The surface that this antibody Fv covered on IscX, an Fe-S assembly protein from Actinomycetes, was largely the face of a helix and the loop leading into it. An arginine lay near the start of the helix, acidic side chains lay farther along, and hydrophobic residues were set among them. All the structures and binding effects described here were computed, and none was measured.

Target sequence: MRWTDIQQIAARLAAKHPDRAPLSVEFPEVRDLVIGLEGFSDDPARYNVRILESIQLAWSDRRNGSDASNGSGGKD

Starting Fv: VH: QVQLQQWGAGLLKPSETLSLTCAVYGGSFSGYHWSWIRQPPGKGLEWIGEIRQRGITSYNPSLKSRVTMSVDTSKNQFSLKVSSVTAADTAVYFCARTDVFNPAPRVWGKGTTVTVSS VL: QSVLTQPPSASGTPGQRVSISCSGSSSNFGGFDVWWYQQLPGTAPKLLIFDNKERPSGVPDRFSGSKSGTSASLAISGLRSEDEADYYCAASGYSKIETVFGTGTKVTVL

Computed backbone of the complex, before any changes:
Amino acid sequence: MRWTDIQQIAARLAAKHPDRAPLSVEFPEVRDLVIGLEGFSDDPARYNVRILESIQLAWSDRRNGSDASNGSGGKD
Amino acid sequence: QVQLQQWGAGLLKPSETLSLTCAVYGGSFSGYHWSWIRQPPGKGLEWIGEIRQRGITSYNPSLKSRVTMSVDTSKNQFSLKVSSVTAADTAVYFCARTDVFNPAPRVWGKGTTVTVSS
Amino acid sequence: QSVLTQPPSASGTPGQRVSISCSGSSSNFGGFDVWWYQQLPGTAPKLLIFDNKERPSGVPDRFSGSKSGTSASLAISGLRSEDEADYYCAASGYSKIETVFGTGTKVTVL
């Protein structure tokens, strides 16, 4: 799993850290969490902040996708 | 075969607002970053900024007080505005498309010459 | 603070090898992928090398890229008159979201 595997990384972060608020995780910590994932096999230094942002947002989408708040969907 | 077509007024007076639009043809609009780069006559390439997914923007610090970028997903277009122009804003302006994880653009527009004169 | 420095010019005769350096001012550039662009007069830049050394389809193999530490290099072997152009490196910023272009190198074929 490499830095560019954005969706796979996001899925792993969502599964490993279900109680984290992804948009509040600063980029240095996003980097460190990715490097710590089982199966990560890329150069730890070969990232950029656009990649970290993409991971953070994809991670957030997976959490928000499970929180779908379509007002017609079940409030009543 | 993705192509970027760009347009906007090419001749401005000082203090006016530069406004350029770029449209995407023959390829996907979603899942990319959209950037503007300029090149003053006889000088190098200068990154102006980009708009990313969810409308998130990043601008060159030297320009950020005067720059606004926007996206119209219904038209597959993105736009640049530079307010309060001076002669220093005279340049060829390029729109470009960058993959989400890449450091720089793969696809460039042909450029629009913008001249700021008195 | 992120600056990519290139020599302002380079030259050679047909058939020679010309190398263009691209140096980062920060030690953190060691982890960054460097891209290279060729710009013919009056045209938009064209992607020549991506991810330090990879060539897009259609780019001749006489163009090669390398990276070591905070420095990258573009080499043009078998120099031809049509290689006379401006060349730019590019990379992402390390600490903030930006694209940094190199200062540019004019290659002249003598």
């Amino acid at each position: 799993m490499r830095w560019t595997d954005i969706q796979q990384i996001a899925a792993r972060l969502a599964a490993k850290h279900p109680d984290r608020a992804p948009l509040s995780v600063e980029f240095p910590e996003v980097r460190d969490l990715v490097i710590g994932l089982e199966g990560f096999s890329d150069d730890p230094a070969r990232y950029n902040v656009r990649i970290l942002e993409s991971i953070q947002l994809a991670w957030s989408d997976r959490r928000n996708g499970s929180d779908a708040s379509n007002g017609s969907g079940g409030k009543d | 075969q993705v192509q970027l077509q760009q347009w906007g007024a090419g001749l401005l007076k000082p203090s006016e607002t530069l406004s350029l639009t770029c449209a995407v043809y023959g390829g996907s609009f979603s899942g990319y970053h959209w950037s503007w780069i300029r090149q003053p006559p006889g000088k190098g390439l200068e990154w102006i900024g980009e708009i990313r997914q969810r409308g998130i923007t990043s601008y060159n610090p030297s320009l950020k007080s005067r720059v606004t970028m926007s996206v119209d997903t219904s038209k597959n277009q993105f736009s640049l505005k530079v307010s309060s122009v001076t002669a220093a804003d005279t340049a060829v302006y390029f729109c470009a498309r960058t993959d989400v994880f890449n450091p720089a653009p793969r696809v460039w527009g042909k450029g629009t010459t913008v001249t700021v004169s008195s | 603070q992120s600056v990519l420095t290139q020599p302002p010019s380079a030259s050679g005769t047909p058939g020679q090898r010309v190398s263009i350096s691209c140096s980062g001012s920060s030690s953190n550039f060691g982890g960054f992928d460097v891209w290279w662009y060729q710009q013919l007069p009056g045209t938009a830049p064209k992607l020549l090398i991506f991810d330090n050394k990879e060539r897009p389809s259609g780019v001749p193999d006489r163009f090669s890229g390398s990276k070591s530490g905070t420095s990258a290099s573009l080499a043009i072997s078998g120099l031809r008159s049509e290689d006379e152009a401006d060349y730019y490196c590019a990379a992402s910023g390390y600490s903030k979201i930006e694209t940094v272009f190199g200062t540019g190198t004019k290659v002249t074929v003598l």

Numbering runs sequentially along each chain. Binder residues are marked heavy or light, and unmarked ones belong to the target. At the outset, heavy H33 and E50 and light S92, I97, E98 and T99 converged on R50, while heavy R52 and R54 formed salt bridges with target E53 and D61, respectively. Each trial modified the best design so far, called the incumbent.

The first trial introduced heavy V100I with light I97F, and predicted affinity rose. In CDR-L3, the phenylalanine kept the isoleucine's contacts with V49, R50 and E53, reached F27 and added a backbone hydrogen bond to R50. Heavy 100 only grazed R50 and S54 with either side chain. Aromatic packing offered a plausible explanation, although the changes were not separated. Both were kept.

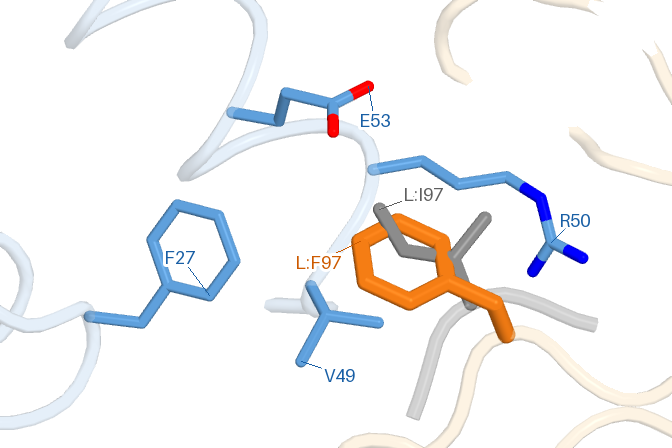
Light I97F beside target F27, V49, R50 and E53, with the old side chain gray, the new one orange and target residues blue. The close-ups each come from a single predicted structure, whose polar contacts are dashed; the description keeps to bonds found in a majority of the models.

The variant with heavy N102T/P103E/P105L and light K96G was expected to bind more avidly than the incumbent. In CDR-H3, heavy P103 had rested against R50, whereas the glutamate also formed a salt bridge with it and met N48. The other changed residues made little or no contact. The binder shifted, giving heavy I100 a backbone hydrogen bond to N48 but sacrificing other contacts, including the salt bridge from light D33 to R46. Charge complementarity may have contributed, and the whole set was carried forward.

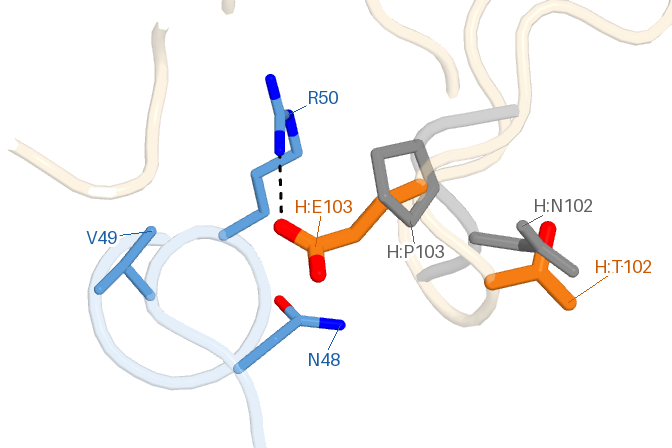
Heavy N102T/P103E with target N48, V49 and R50.

The light F29I/F97Y changes reduced computed affinity. In CDR-L1, light 29 lost its hold on Y47, V49 and L52, while light Y97 gained a hydrogen bond to E53 but left F27. Either loss of packing could have outweighed the new polar contact, and the incumbent stood.

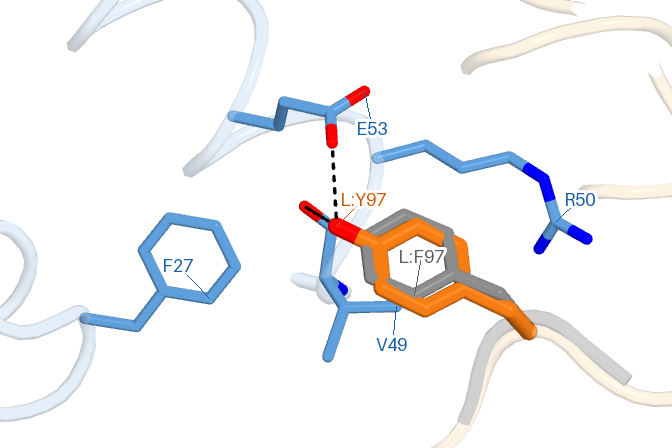
Light F97Y with target F27, V49, R50 and E53.

Heavy R106D with light T99V produced tighter predicted binding than the incumbent. Neither position touched the target steadily before or after, although heavy T98 now settled against R50. The contacts did not clearly explain the gain, but both changes were retained.

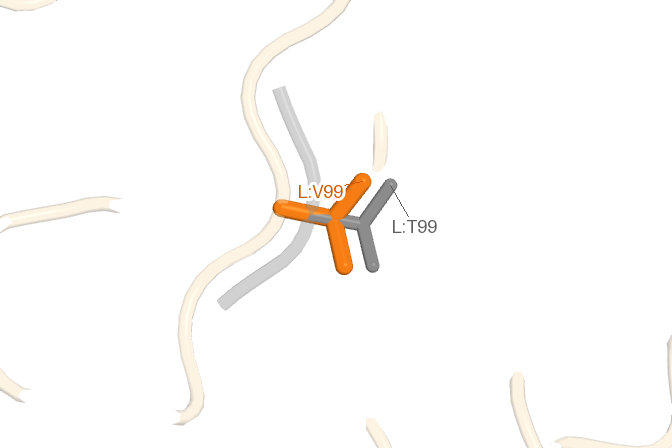
Light T99V, with no target residue near enough to draw.

When heavy I100V/E103P restored the original residues at those positions, modelled affinity fell. The valine kept the backbone hydrogen bond to N48 but no longer reached I51, and the proline touched R50 without pairing with its charge. Heavy T98 also lost R50. Hydrophobic reach, the salt bridge or both seemed to matter, and the incumbent remained.

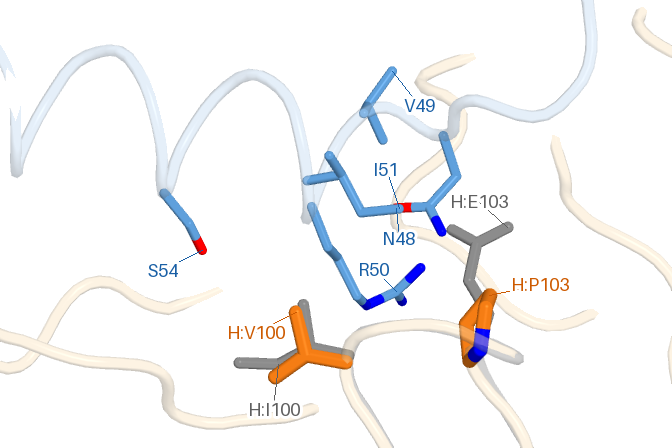
Heavy I100V/E103P with target N48, V49, R50, I51 and S54.

The variant combining heavy F101N with light F29W/S95Y/F97V was predicted to bind far less avidly. In the incumbent, heavy F101 of CDR-H3 lay against T4, I6 and I51, and light F97 against F27 and the helix. The variant could not be placed reliably, so its contacts were unknown. Removing both rings may have stripped away nonpolar packing, though added bulk at light 29 and 95 could also have interfered.

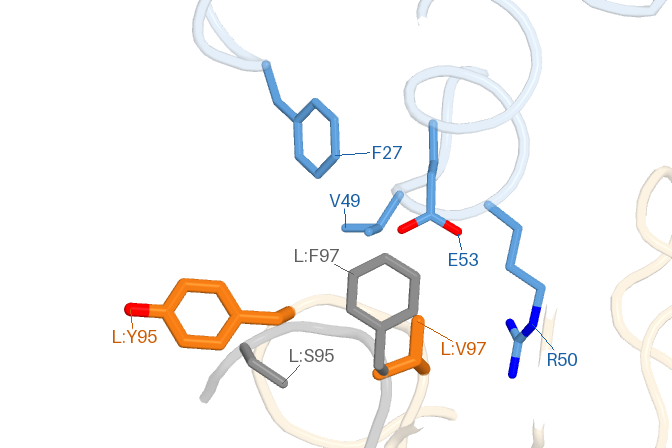
Light S95Y/F97V with target F27, V49, R50 and E53.

Heavy R52Y with light F97L sharply reduced predicted affinity, leaving no dependable binding geometry. In CDR-H2, heavy R52 had both lain against E53 and balanced its charge. A neutral tyrosine could not supply that salt bridge, and leucine offered F27 no aromatic partner, so either change might have been responsible.

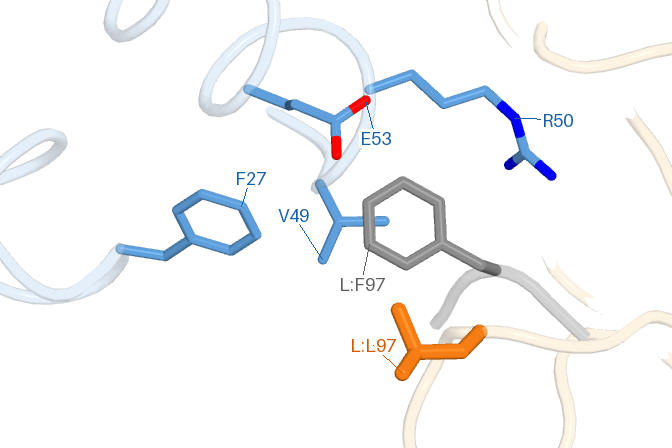
Light F97L laid onto the incumbent's pose, with target F27, V49, R50 and E53.

Compared with the incumbent, light S95R/F97Y gave looser computed binding. Light 95 merely brushed V49 as either serine or arginine. Light Y97 again hydrogen-bonded to E53, this time giving up packing on both F27 and E53, and heavy I56 came away from L57. The recurring loss of F27 suggested that this site suited a ring without a hydroxyl, although the tyrosine was never tested alone.

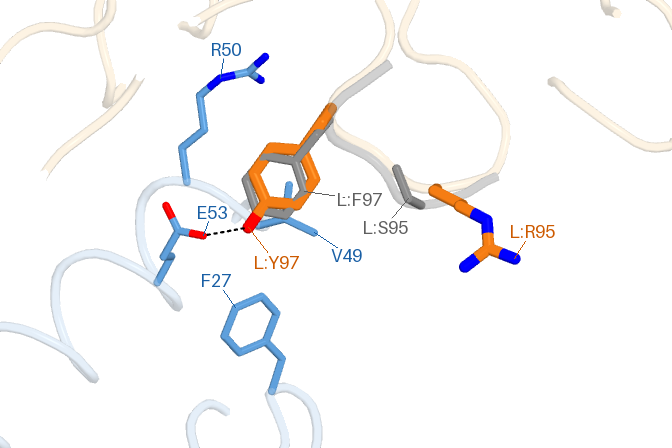
Light S95R/F97Y with target F27, V49, R50 and E53.

With heavy Q53H/I100V/E103Q and light E54K, predicted affinity fell steeply. The binder moved, and heavy 53 lost its hydrogen bond to S54 and its contact with L57. Heavy V100 disengaged, while the uncharged heavy Q103 only skimmed R50. Light 54 had no steady contact in either form, so the damage probably arose in the heavy chain loops.

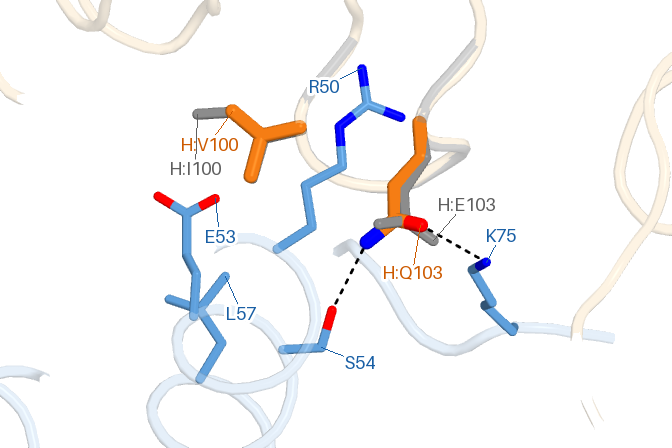
Heavy I100V/E103Q, the incumbent laid onto the new pose, with target R50, E53, S54 and L57.

The heavy R52H/I56Y/I100Q/F101N variant was expected to bind much less avidly, and no trustworthy arrangement emerged for it. The replaced residues had supplied the salt bridge to E53 and packing against L57, I51 and I6. Polar amides at heavy 100 and 101 were presumably poor partners for nonpolar surface, but their effect could not be separated from the rest.

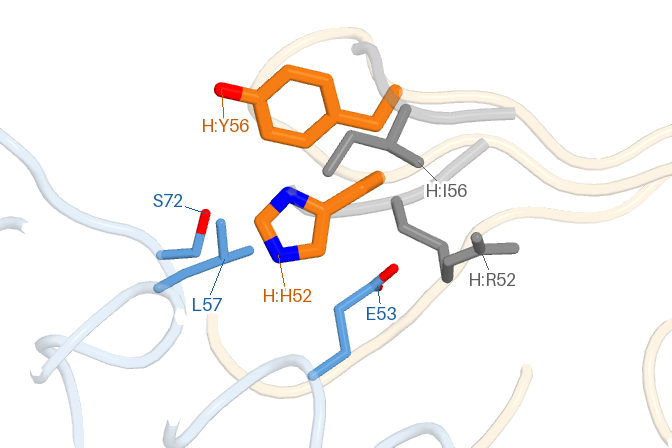
Heavy R52H/I56Y laid onto the incumbent's pose, with target E53, L57 and S72.

Heavy S30E with light F29M was about neutral for predicted affinity, and the incumbent stayed. Heavy 30, in CDR-H1, made no lasting contact either way. The methionine lost the phenylalanine's packing on Y47, V49 and L52 at no evident net cost. That packing therefore seemed dispensable, which cast more suspicion on the tyrosine in the earlier light F29I/F97Y trial.

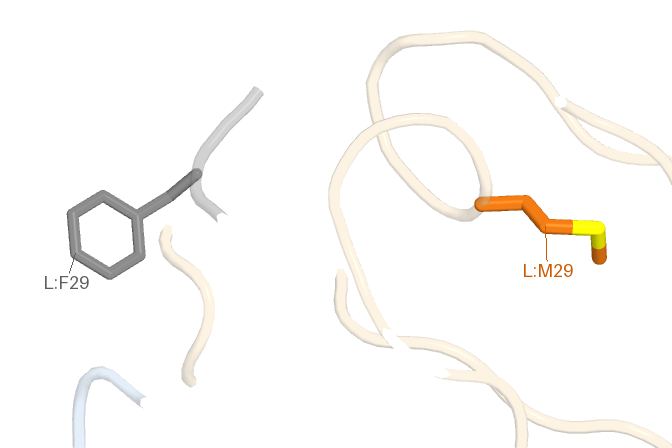
Light F29M, the incumbent laid onto the new pose, with no target residue near enough to draw.

Heavy I56T/F101L produced much looser modelled binding. The leucine retained T4 and the backbone hydrogen bond to N48 but lost I6 and I51. The threonine exchanged L57 for packing and a hydrogen bond with E53, and heavy R54 lost its bond to the L57 backbone. Once more, a new polar contact apparently failed to repay lost hydrophobic packing.

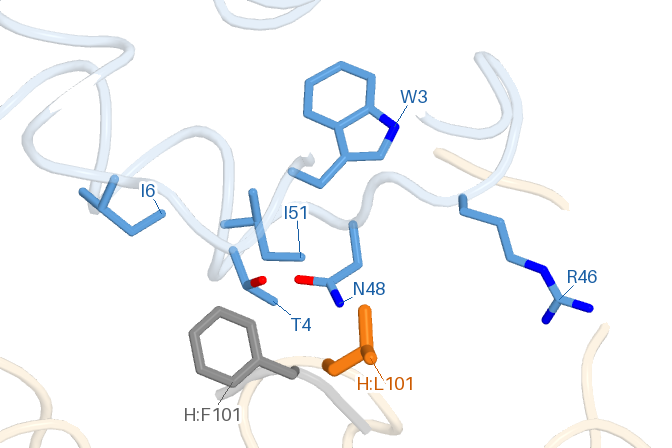
Heavy F101L with target W3, T4, I6, R46, N48 and I51.

After the heavy R52H/E103Y changes, computed affinity dropped sharply, and the binder's position became uncertain. The old side chains had formed salt bridges with E53 and R50, respectively. Histidine is mostly neutral at physiological pH and tyrosine is uncharged, so lost charge pairing was a likely cause.

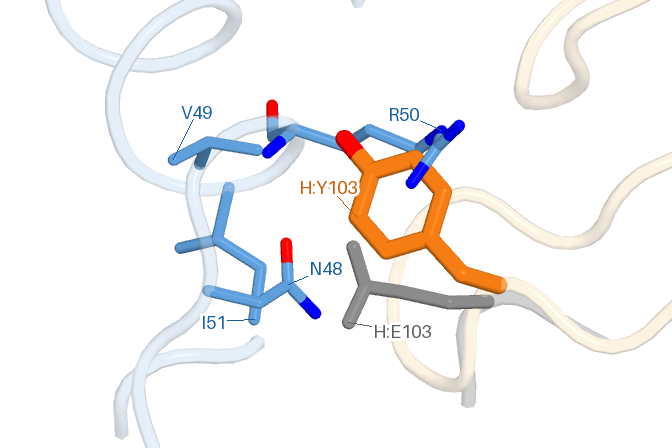
Heavy E103Y laid onto the incumbent's pose, with target N48, V49, R50 and I51.

The variant bearing heavy I100S/F101N and light F29I/F97Y was predicted to bind far less avidly than the incumbent. Its contacts could not be assigned with confidence. Small polar residues had replaced those covering I6 and I51, which may have compounded the penalty already seen with this light chain pair.

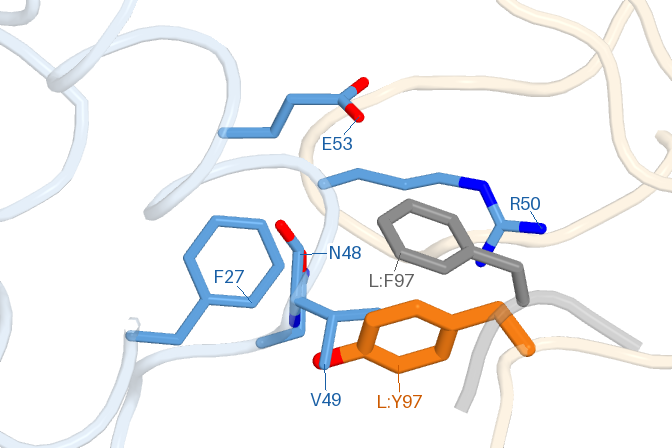
Light F97Y laid onto the incumbent's pose, with target F27, N48, V49, R50 and E53.

Heavy R52N with light S95I greatly reduced predicted affinity and yielded no reliable placement. Light S95 had scarcely met V49, whereas heavy R52 had paired with E53, a role for which asparagine lacked the length and charge. Every trial that replaced this arginine fared much worse, though always alongside other changes.

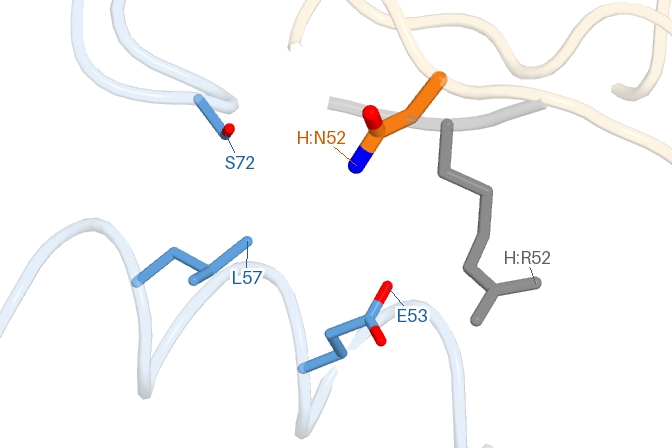
Heavy R52N laid onto the incumbent's pose, with target E53, L57 and S72.

The best design overall came from the fourth trial and carried heavy V100I/N102T/P103E/P105L/R106D and light K96G/I97F/T99V. It was predicted to bind far better than the starting Fv, with moderate confidence in its modelled interface.

Final Fv: VH: QVQLQQWGAGLLKPSETLSLTCAVYGGSFSGYHWSWIRQPPGKGLEWIGEIRQRGITSYNPSLKSRVTMSVDTSKNQFSLKVSSVTAADTAVYFCARTDIFTEALDVWGKGTTVTVSS VL: QSVLTQPPSASGTPGQRVSISCSGSSSNFGGFDVWWYQQLPGTAPKLLIFDNKERPSGVPDRFSGSKSGTSASLAISGLRSEDEADYYCAASGYSGFEVVFGTGTKVTVL

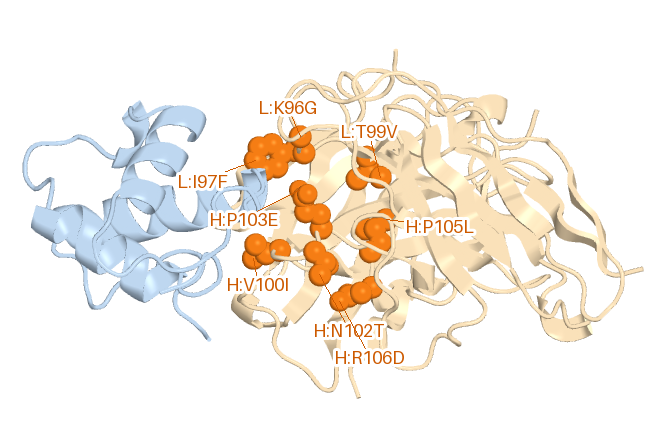
The final complex, with the target pale blue, the binder pale orange and side chains that differ from the start as orange spheres.

The predictions favored a binder that matched the charges along the helix and covered the nonpolar surface beside them. Acidic side chains at heavy 50 and 103 met R50, arginines at heavy 52 and 54 met E53 and D61, and glutamine at heavy 53 hydrogen-bonded to S54. The preferred packing came from phenylalanine at heavy 101 against T4, I6 and I51, phenylalanine at light 97 against F27, and isoleucines at heavy 100 and 56 against I51 and L57. Light 29 appeared more tolerant. Because changes always came in groups, these preferences remained inferences. The disfavored designs neutralized heavy 52 or 103, put smaller or polar residues at the packing positions, or placed tyrosine at light 97, even where it gained a hydrogen bond.